The target is a nuclear transport factor 2 family protein from Sphingobacterium: MTTMNYSIAIIQAIHTFVNAADTRNTFVLAAVMHDAYQNIQDGFFEQKGIFIFSKTRYIELIETKRFGGSPRTIKIESIDERGNIAIAKVILESELLHFSSNITLVNENSEWKILYNVPSIRKKS

The starting nanobody, numbered sequentially along its chain: EVQLVESGGGLVQTGDSLRLSCAASGSTFGISEWAWFRQAPGKQRELVARVDSGGSTFYADFAKVRFTISRDTAKQTVYLQMSSLRPEDTAVYYCAVLIRGRAYWGQGTQVTVSS

The predicted pose of the binder on its target:
Amino acid sequence: MTTMNYSIAIIQAIHTFVNAADTRNTFVLAAVMHDAYQNIQDGFFEQKGIFIFSKTRYIELIETKRFGGSPRTIKIESIDERGNIAIAKVILESELLHFSSNITLVNENSEWKILYNVPSIRKKS
Amino acid sequence: EVQLVESGGGLVQTGDSLRLSCAASGSTFGISEWAWFRQAPGKQRELVARVDSGGSTFYADFAKVRFTISRDTAKQTVYLQMSSLRPEDTAVYYCAVLIRGRAYWGQGTQVTVSS
């Protein structure tokens, strides 16, 4: 098994993004997210189809308690870092849900920010 | 654009109380959260307290007992009542609001607590 040595700043941005959503710390969440953020997922609760949520909409879902608020464990499977762009494969688990996410980050002004989140979400048995 | 003006800071003694105020003006439609943050020299800015539009509050551990956040919706004003102040509370205190997922910040007010 290959030892993975990833940029600590990218790892910290991912943890900040997840933990801020999980604790509904919306000011921190807003700071770690790029203004052009998109959340692209197949399905939204019981509604089928592709849903694309902007930064504004994602934070609104956290504020209104439709998203977030449940602690999730974080396992970063890989980070493909190409200069100022990174793509991470991240496994998240809460009590009820399993998330397999592709997360895209960009570095602007020496700050890594979350630009895309593409989760595959399933209920746990 | 929303404008935030903090007031009420100053020099006080250990054990004193102080009330900070923050008035919001301009484009205040859609504020969903109000917060106070602080930043001591050489440290990162940290949350002190926040309150949402439904009145639910959250406090950092150091603030839970000694500080109270409140708001006057009619005046578009948020307050931070600080009691039993300690030298480690010395910082610039910033008011912040969240509007549609974006944070807006005041210029800050200095609080200095002498021993």

All structures here are models, so every effect on binding is a prediction and not a measurement.

## Mutant 1: L98K

Problem: What does L98K, in the nanobody's CDR3, do to the starting design, our first parent?

Solution: Predicted affinity decreases sharply. L98 rests against target T26 and F27, while the lysine mutant finds no reliable binding position. In this parent, a charge may be a poor trade for leucine's nonpolar contact, so leucine stays.

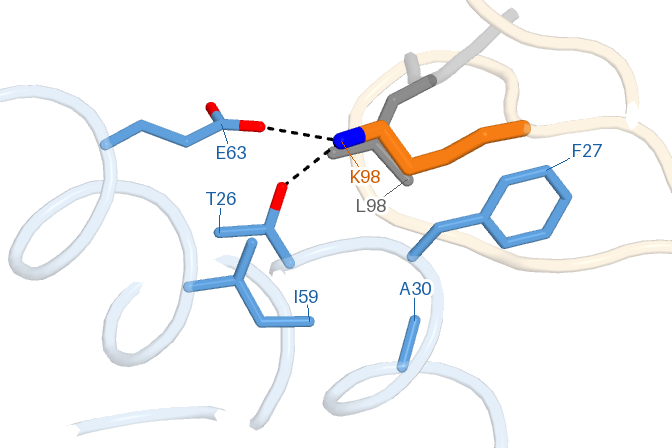
L98K near target T26, F27 and E63, with the old side chain gray, the new one orange and target residues blue. The close-ups each come from a single predicted structure, whose polar contacts are dashed; the discussion ignores those that don't recur across predictions.

## Mutant 2: R102Y

Problem: How does R102Y, further along CDR3, compare?

Solution: It is predicted to improve binding. The arginine only grazes target D35, whereas tyrosine hydrogen-bonds to the D35 backbone and lies against D35 and K55. A flat ring with a polar tip seems to suit this patch. This mutant becomes the parent.

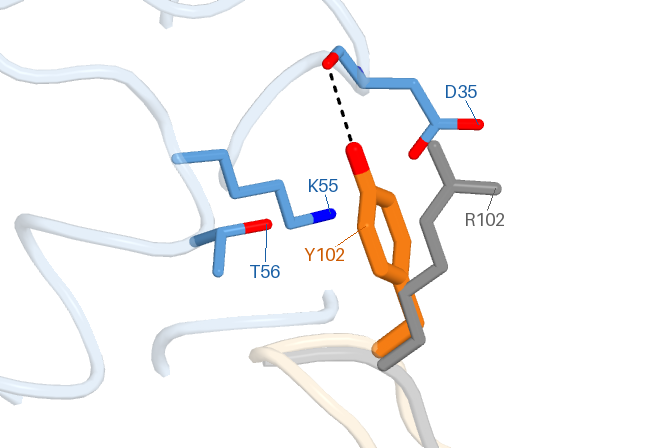
R102Y beside target D35, K55 and T56.

## Mutant 3: L98K

Problem: With Y102 in place, what does L98K do?

Solution: Predicted binding is again far weaker, and the change is dropped. Leucine sits against target F27 in this parent, and the mutant cannot be placed with confidence. Y102 does not make up for the swap.

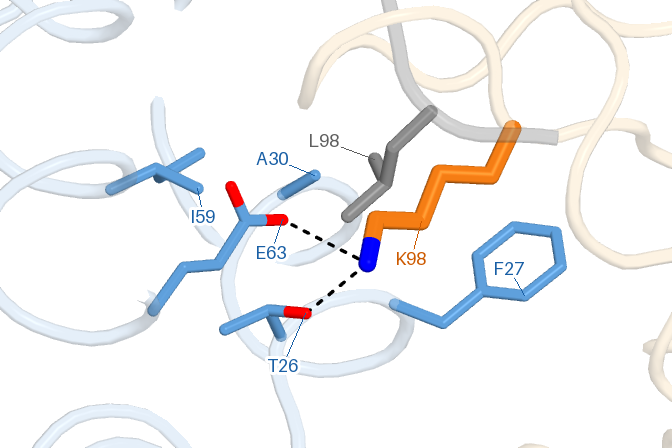
L98K with target T26, F27 and E63.

## Mutant 4: R50I

Problem: What happens with R50I in CDR2?

Solution: The mutant is predicted to bind much more weakly. R50 hydrogen-bonds to the backbone of target R24, which isoleucine's side chain cannot do, and no convincing complex emerges. The current pose may rely on that bond, so arginine stays.

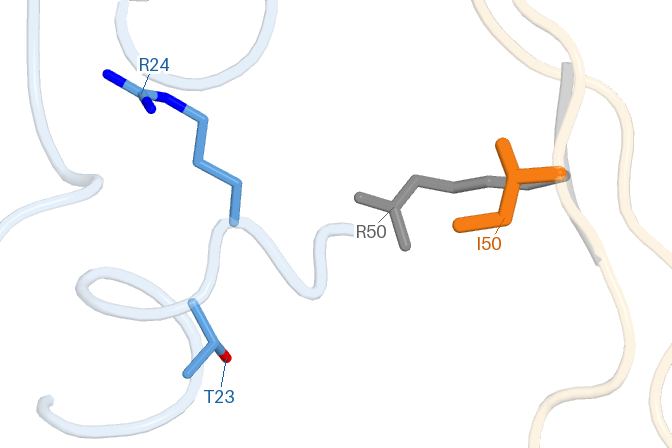
R50I near target T23 and R24, with mutant and parent superimposed.

## Mutant 5: A103V

Problem: Does A103V, in CDR3, make a difference?

Solution: Predicted affinity is essentially unchanged. Valine makes fuller contact with target F27, which alanine only brushes, and binder R50 now meets that ring too. The added contact brings no clear benefit, and the parent keeps alanine.

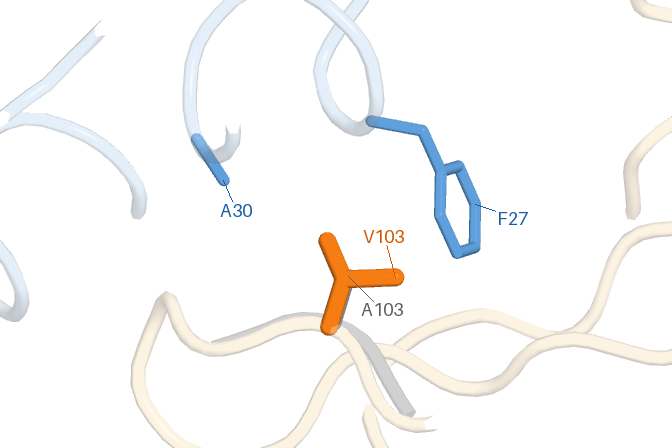
A103V beside target F27 and A30.

## Mutant 6: Y102K

Problem: How does lysine fare at position 102, in Y102K?

Solution: The change is expected to reduce affinity. Lysine forms a salt bridge with target D35 but gives up tyrosine's backbone hydrogen bond and its fit against D35 and K55. Those contacts appear to be worth more than a charge pair, so Y102 remains.

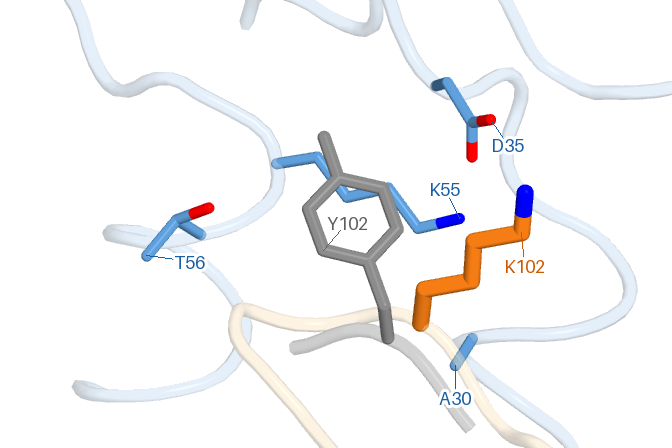
Y102K among target D35, K55 and T56.

## Mutant 7: F58Y

Problem: What is the effect of F58Y, which adds a hydroxyl in CDR2?

Solution: Predicted binding stays about the same. Neither ring makes lasting contact with the target, which probably explains the indifference. The change is not adopted.

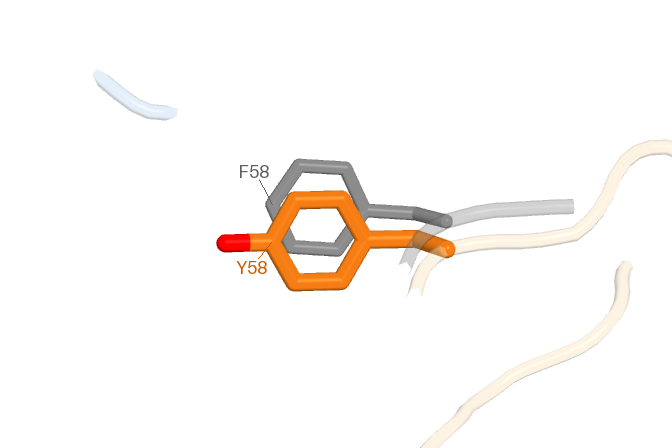
F58Y, with no target residue near enough to draw.

## Mutant 8: A35T

Problem: What follows from A35T in CDR1?

Solution: It is predicted to impair binding severely. The methyl group of binder A35 touches target F27, and with threonine the model settles on no trustworthy pose. Extra bulk or polarity beside the ring could be responsible. Alanine is kept.

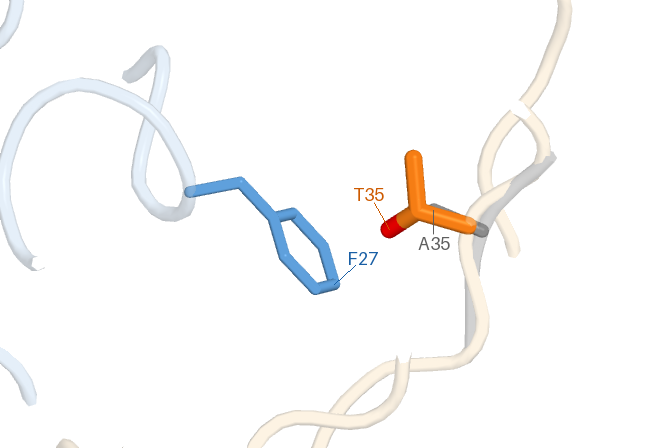
A35T next to target F27, with mutant and parent superimposed.

## Mutant 9: A35S

Problem: And A35S, with the smaller serine?

Solution: Predicted affinity decreases steeply here too, so A35 stays. The binding position again becomes uncertain. Serine adds only a hydroxyl, which suggests that polarity next to target F27 is a problem even with little added bulk.

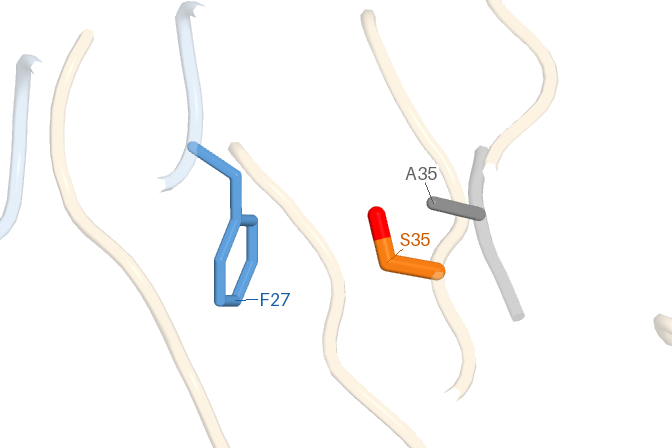
A35S next to target F27.

## Mutant 10: Y102W

Problem: How does a different aromatic residue, in Y102W, compare?

Solution: Predicted binding is much weaker, with no dependable pose. Tryptophan is larger and lacks tyrosine's hydroxyl, so it may be unable to reproduce the contacts with target D35 and K55. An aromatic ring alone is apparently not enough, and tyrosine is retained.

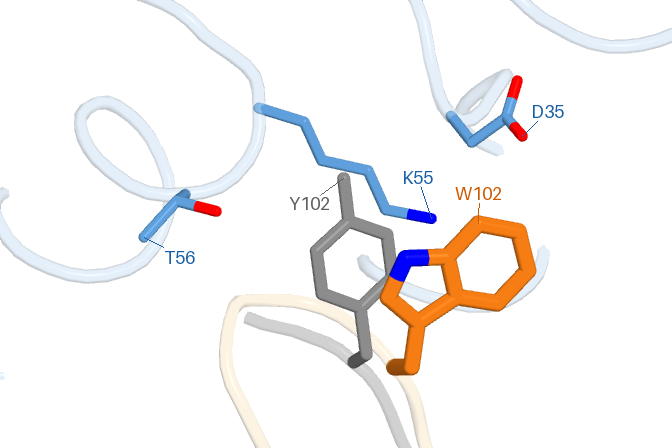
Y102W near target D35, K55 and T56.

## Mutant 11: L98F

Problem: What about L98F, which keeps position 98 nonpolar?

Solution: This is expected to reduce affinity greatly. Leucine's contact with target F27 gives way to a poorly defined complex. A rigid ring may not fit where a more flexible chain does, and the parent keeps L98.

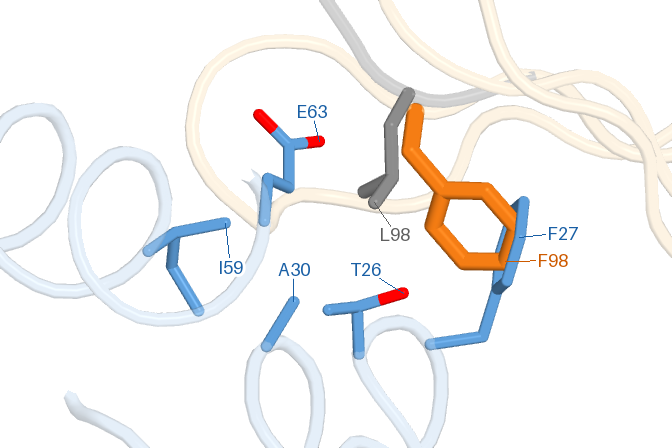
L98F near target T26, F27 and I59, with mutant and parent superimposed.

## Mutant 12: G101M

Problem: What does G101M, adding a side chain in CDR3, do?

Solution: A large decrease in affinity is predicted, and glycine stays. G101 lies just within reach of target A30, K55 and I59, and the methionine mutant has no clear binding position. Such faint contacts do not explain the loss.

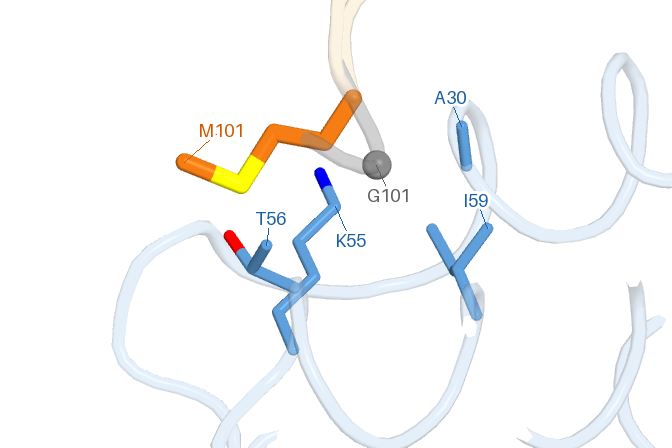
G101M among target A30, K55, T56 and I59.

## Mutant 13: E33D

Problem: How does the shorter acid of E33D behave in CDR1?

Solution: The mutant is predicted to bind far more weakly and is set aside. E33 hydrogen-bonds to target T26 and touches F27 and E63, despite sharing E63's negative charge. Aspartate yields no reliable complex, perhaps because it keeps the charge while losing reach.

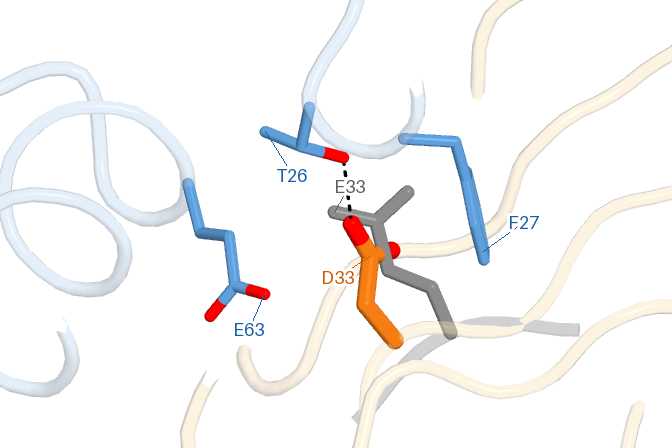
E33D with target T26, F27 and E63.

## Mutant 14: E33Q/F58Y/L98K

Problem: What happens when E33Q/F58Y/L98K alters all three CDRs?

Solution: Predicted affinity decreases markedly, and the parent stands. Q33 removes the negative charge near target E63, Y58 sits at a position with no steady contact, and K98 replaces the leucine against F27. No convincing pose results. L98K alone behaves similarly, but the blame cannot be apportioned.

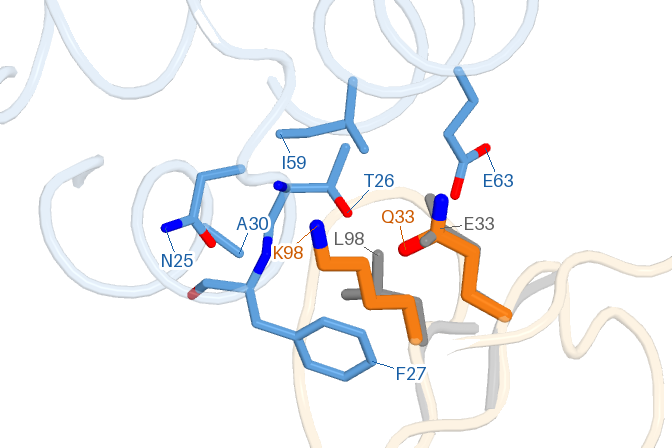
E33Q and L98K near target T26, F27 and E63, with mutant and parent superimposed.

## Mutant 15: E33Q/A96F/Y102R

Problem: How does E33Q/A96F/Y102R, spanning CDR1 and CDR3, fare?

Solution: The set is predicted to impair binding heavily, and none of it is kept. The pose becomes uncertain. Besides neutralizing E33, the mutant puts a large ring where A96 meets target F27 and undoes the earlier gain at 102. Any of these could contribute.

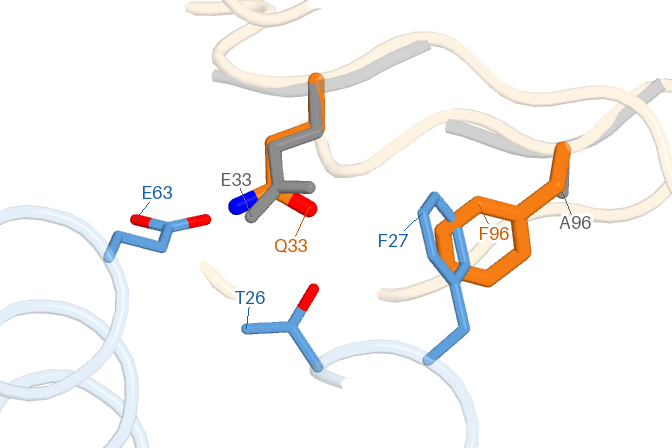
E33Q and A96F near target T26, F27 and E63, with mutant and parent superimposed.

## Mutant 16: E33Q/L98K/G101F

Problem: What does E33Q/L98K/G101F, also in CDR1 and CDR3, do?

Solution: Predicted binding is far stronger, and this becomes the parent. The nanobody shifts on the target. Q33 keeps contact with target F27, shedding both the T26 hydrogen bond and the like charge near E63. K98 lies along T26 and F27 and forms a salt bridge with E63, while F101 settles against T56, I59 and E60.

The framework gains contacts too: binder F37 meets target A31, Q39 hydrogen-bonds to the S110 backbone, and Q44 reaches A9. Hydrogen bonds from binder S32 to E63, R50 to R24 and R100 to T56 disappear.

E33Q and L98K were also in mutant 14, so F101 may support a pose in which they become useful. G101F is never tried alone, however, and the credit belongs to the combination.

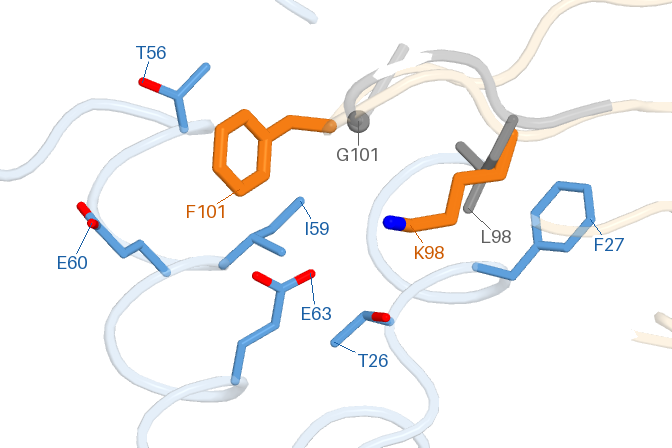
L98K and G101F with target F27, T56, I59, E60 and E63, with parent and mutant superimposed.

## Mutant 17: R50I

Problem: What does R50I do in this parent?

Solution: It is now expected to enhance affinity, and it is carried forward. In the shifted pose, R50 has already lost its bond to target R24 and simply leans on F27. Isoleucine keeps that contact without placing a charge by the ring. This likely explains the reversal from mutant 4, where arginine had a hydrogen bond to lose.

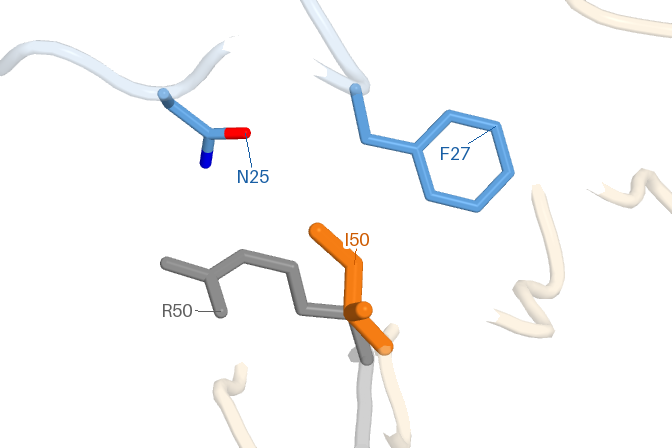
R50I beside target N25 and F27.

## Mutant 18: A35N

Problem: How does A35N, an amide in CDR1, fare?

Solution: Predicted affinity decreases drastically, so alanine remains. A35 still touches target F27, and the asparagine mutant cannot be positioned reliably. Like threonine and serine, it is larger and more polar than this spot seems to allow.

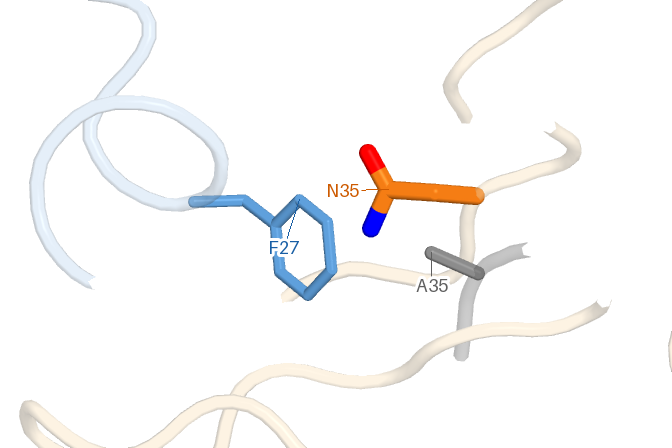
A35N next to target F27.

## What this target wants

The best design is mutant 17, which carries E33Q/R50I/L98K/G101F/R102Y. It has a confidently modeled interface and is predicted to bind far more tightly than the start.

Its sequence: EVQLVESGGGLVQTGDSLRLSCAASGSTFGISQWAWFRQAPGKQRELVAIVDSGGSTFYADFAKVRFTISRDTAKQTVYLQMSSLRPEDTAVYYCAVKIRFYAYWGQGTQVTVSS

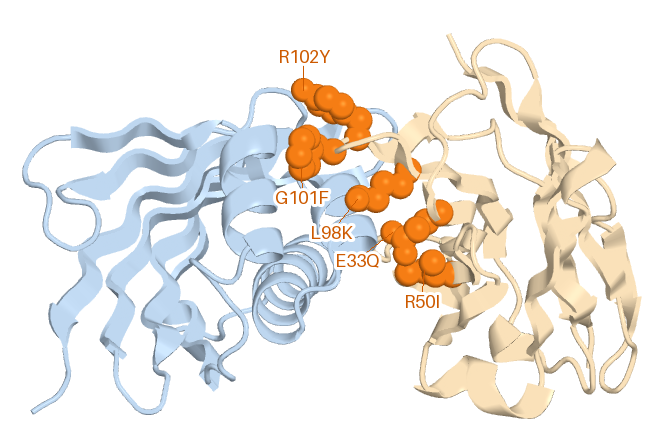
The final complex, with the target pale blue, the binder pale orange and the changed side chains as orange spheres.

The predictions favor a largely nonpolar cradle for target F27, formed by binder A35, F37, I50 and A96, with Q33 and the stem of K98 alongside. They favor neutral Q33, positive K98 paired with target E63, and aromatic F101 against the T56, I59 and E60 helix, taken as a set. At 102, tyrosine is preferred for the patch around target D35, K55 and T56.

The framework extends the modeled interface. Binder Q39 and Q44 hydrogen-bond to the backbones of target S110 and W112, R45 forms a salt bridge with E111, L47 meets V28, and W105 meets A31. These binder positions were not varied, so their individual value is unknown.

The predictions argue against polar replacements for A35 and, in the earlier pose, against D33, F98, M101, and lysine or tryptophan at 102. Avoid transferring changes without their context: K98 and I50 are favored only in the shifted pose.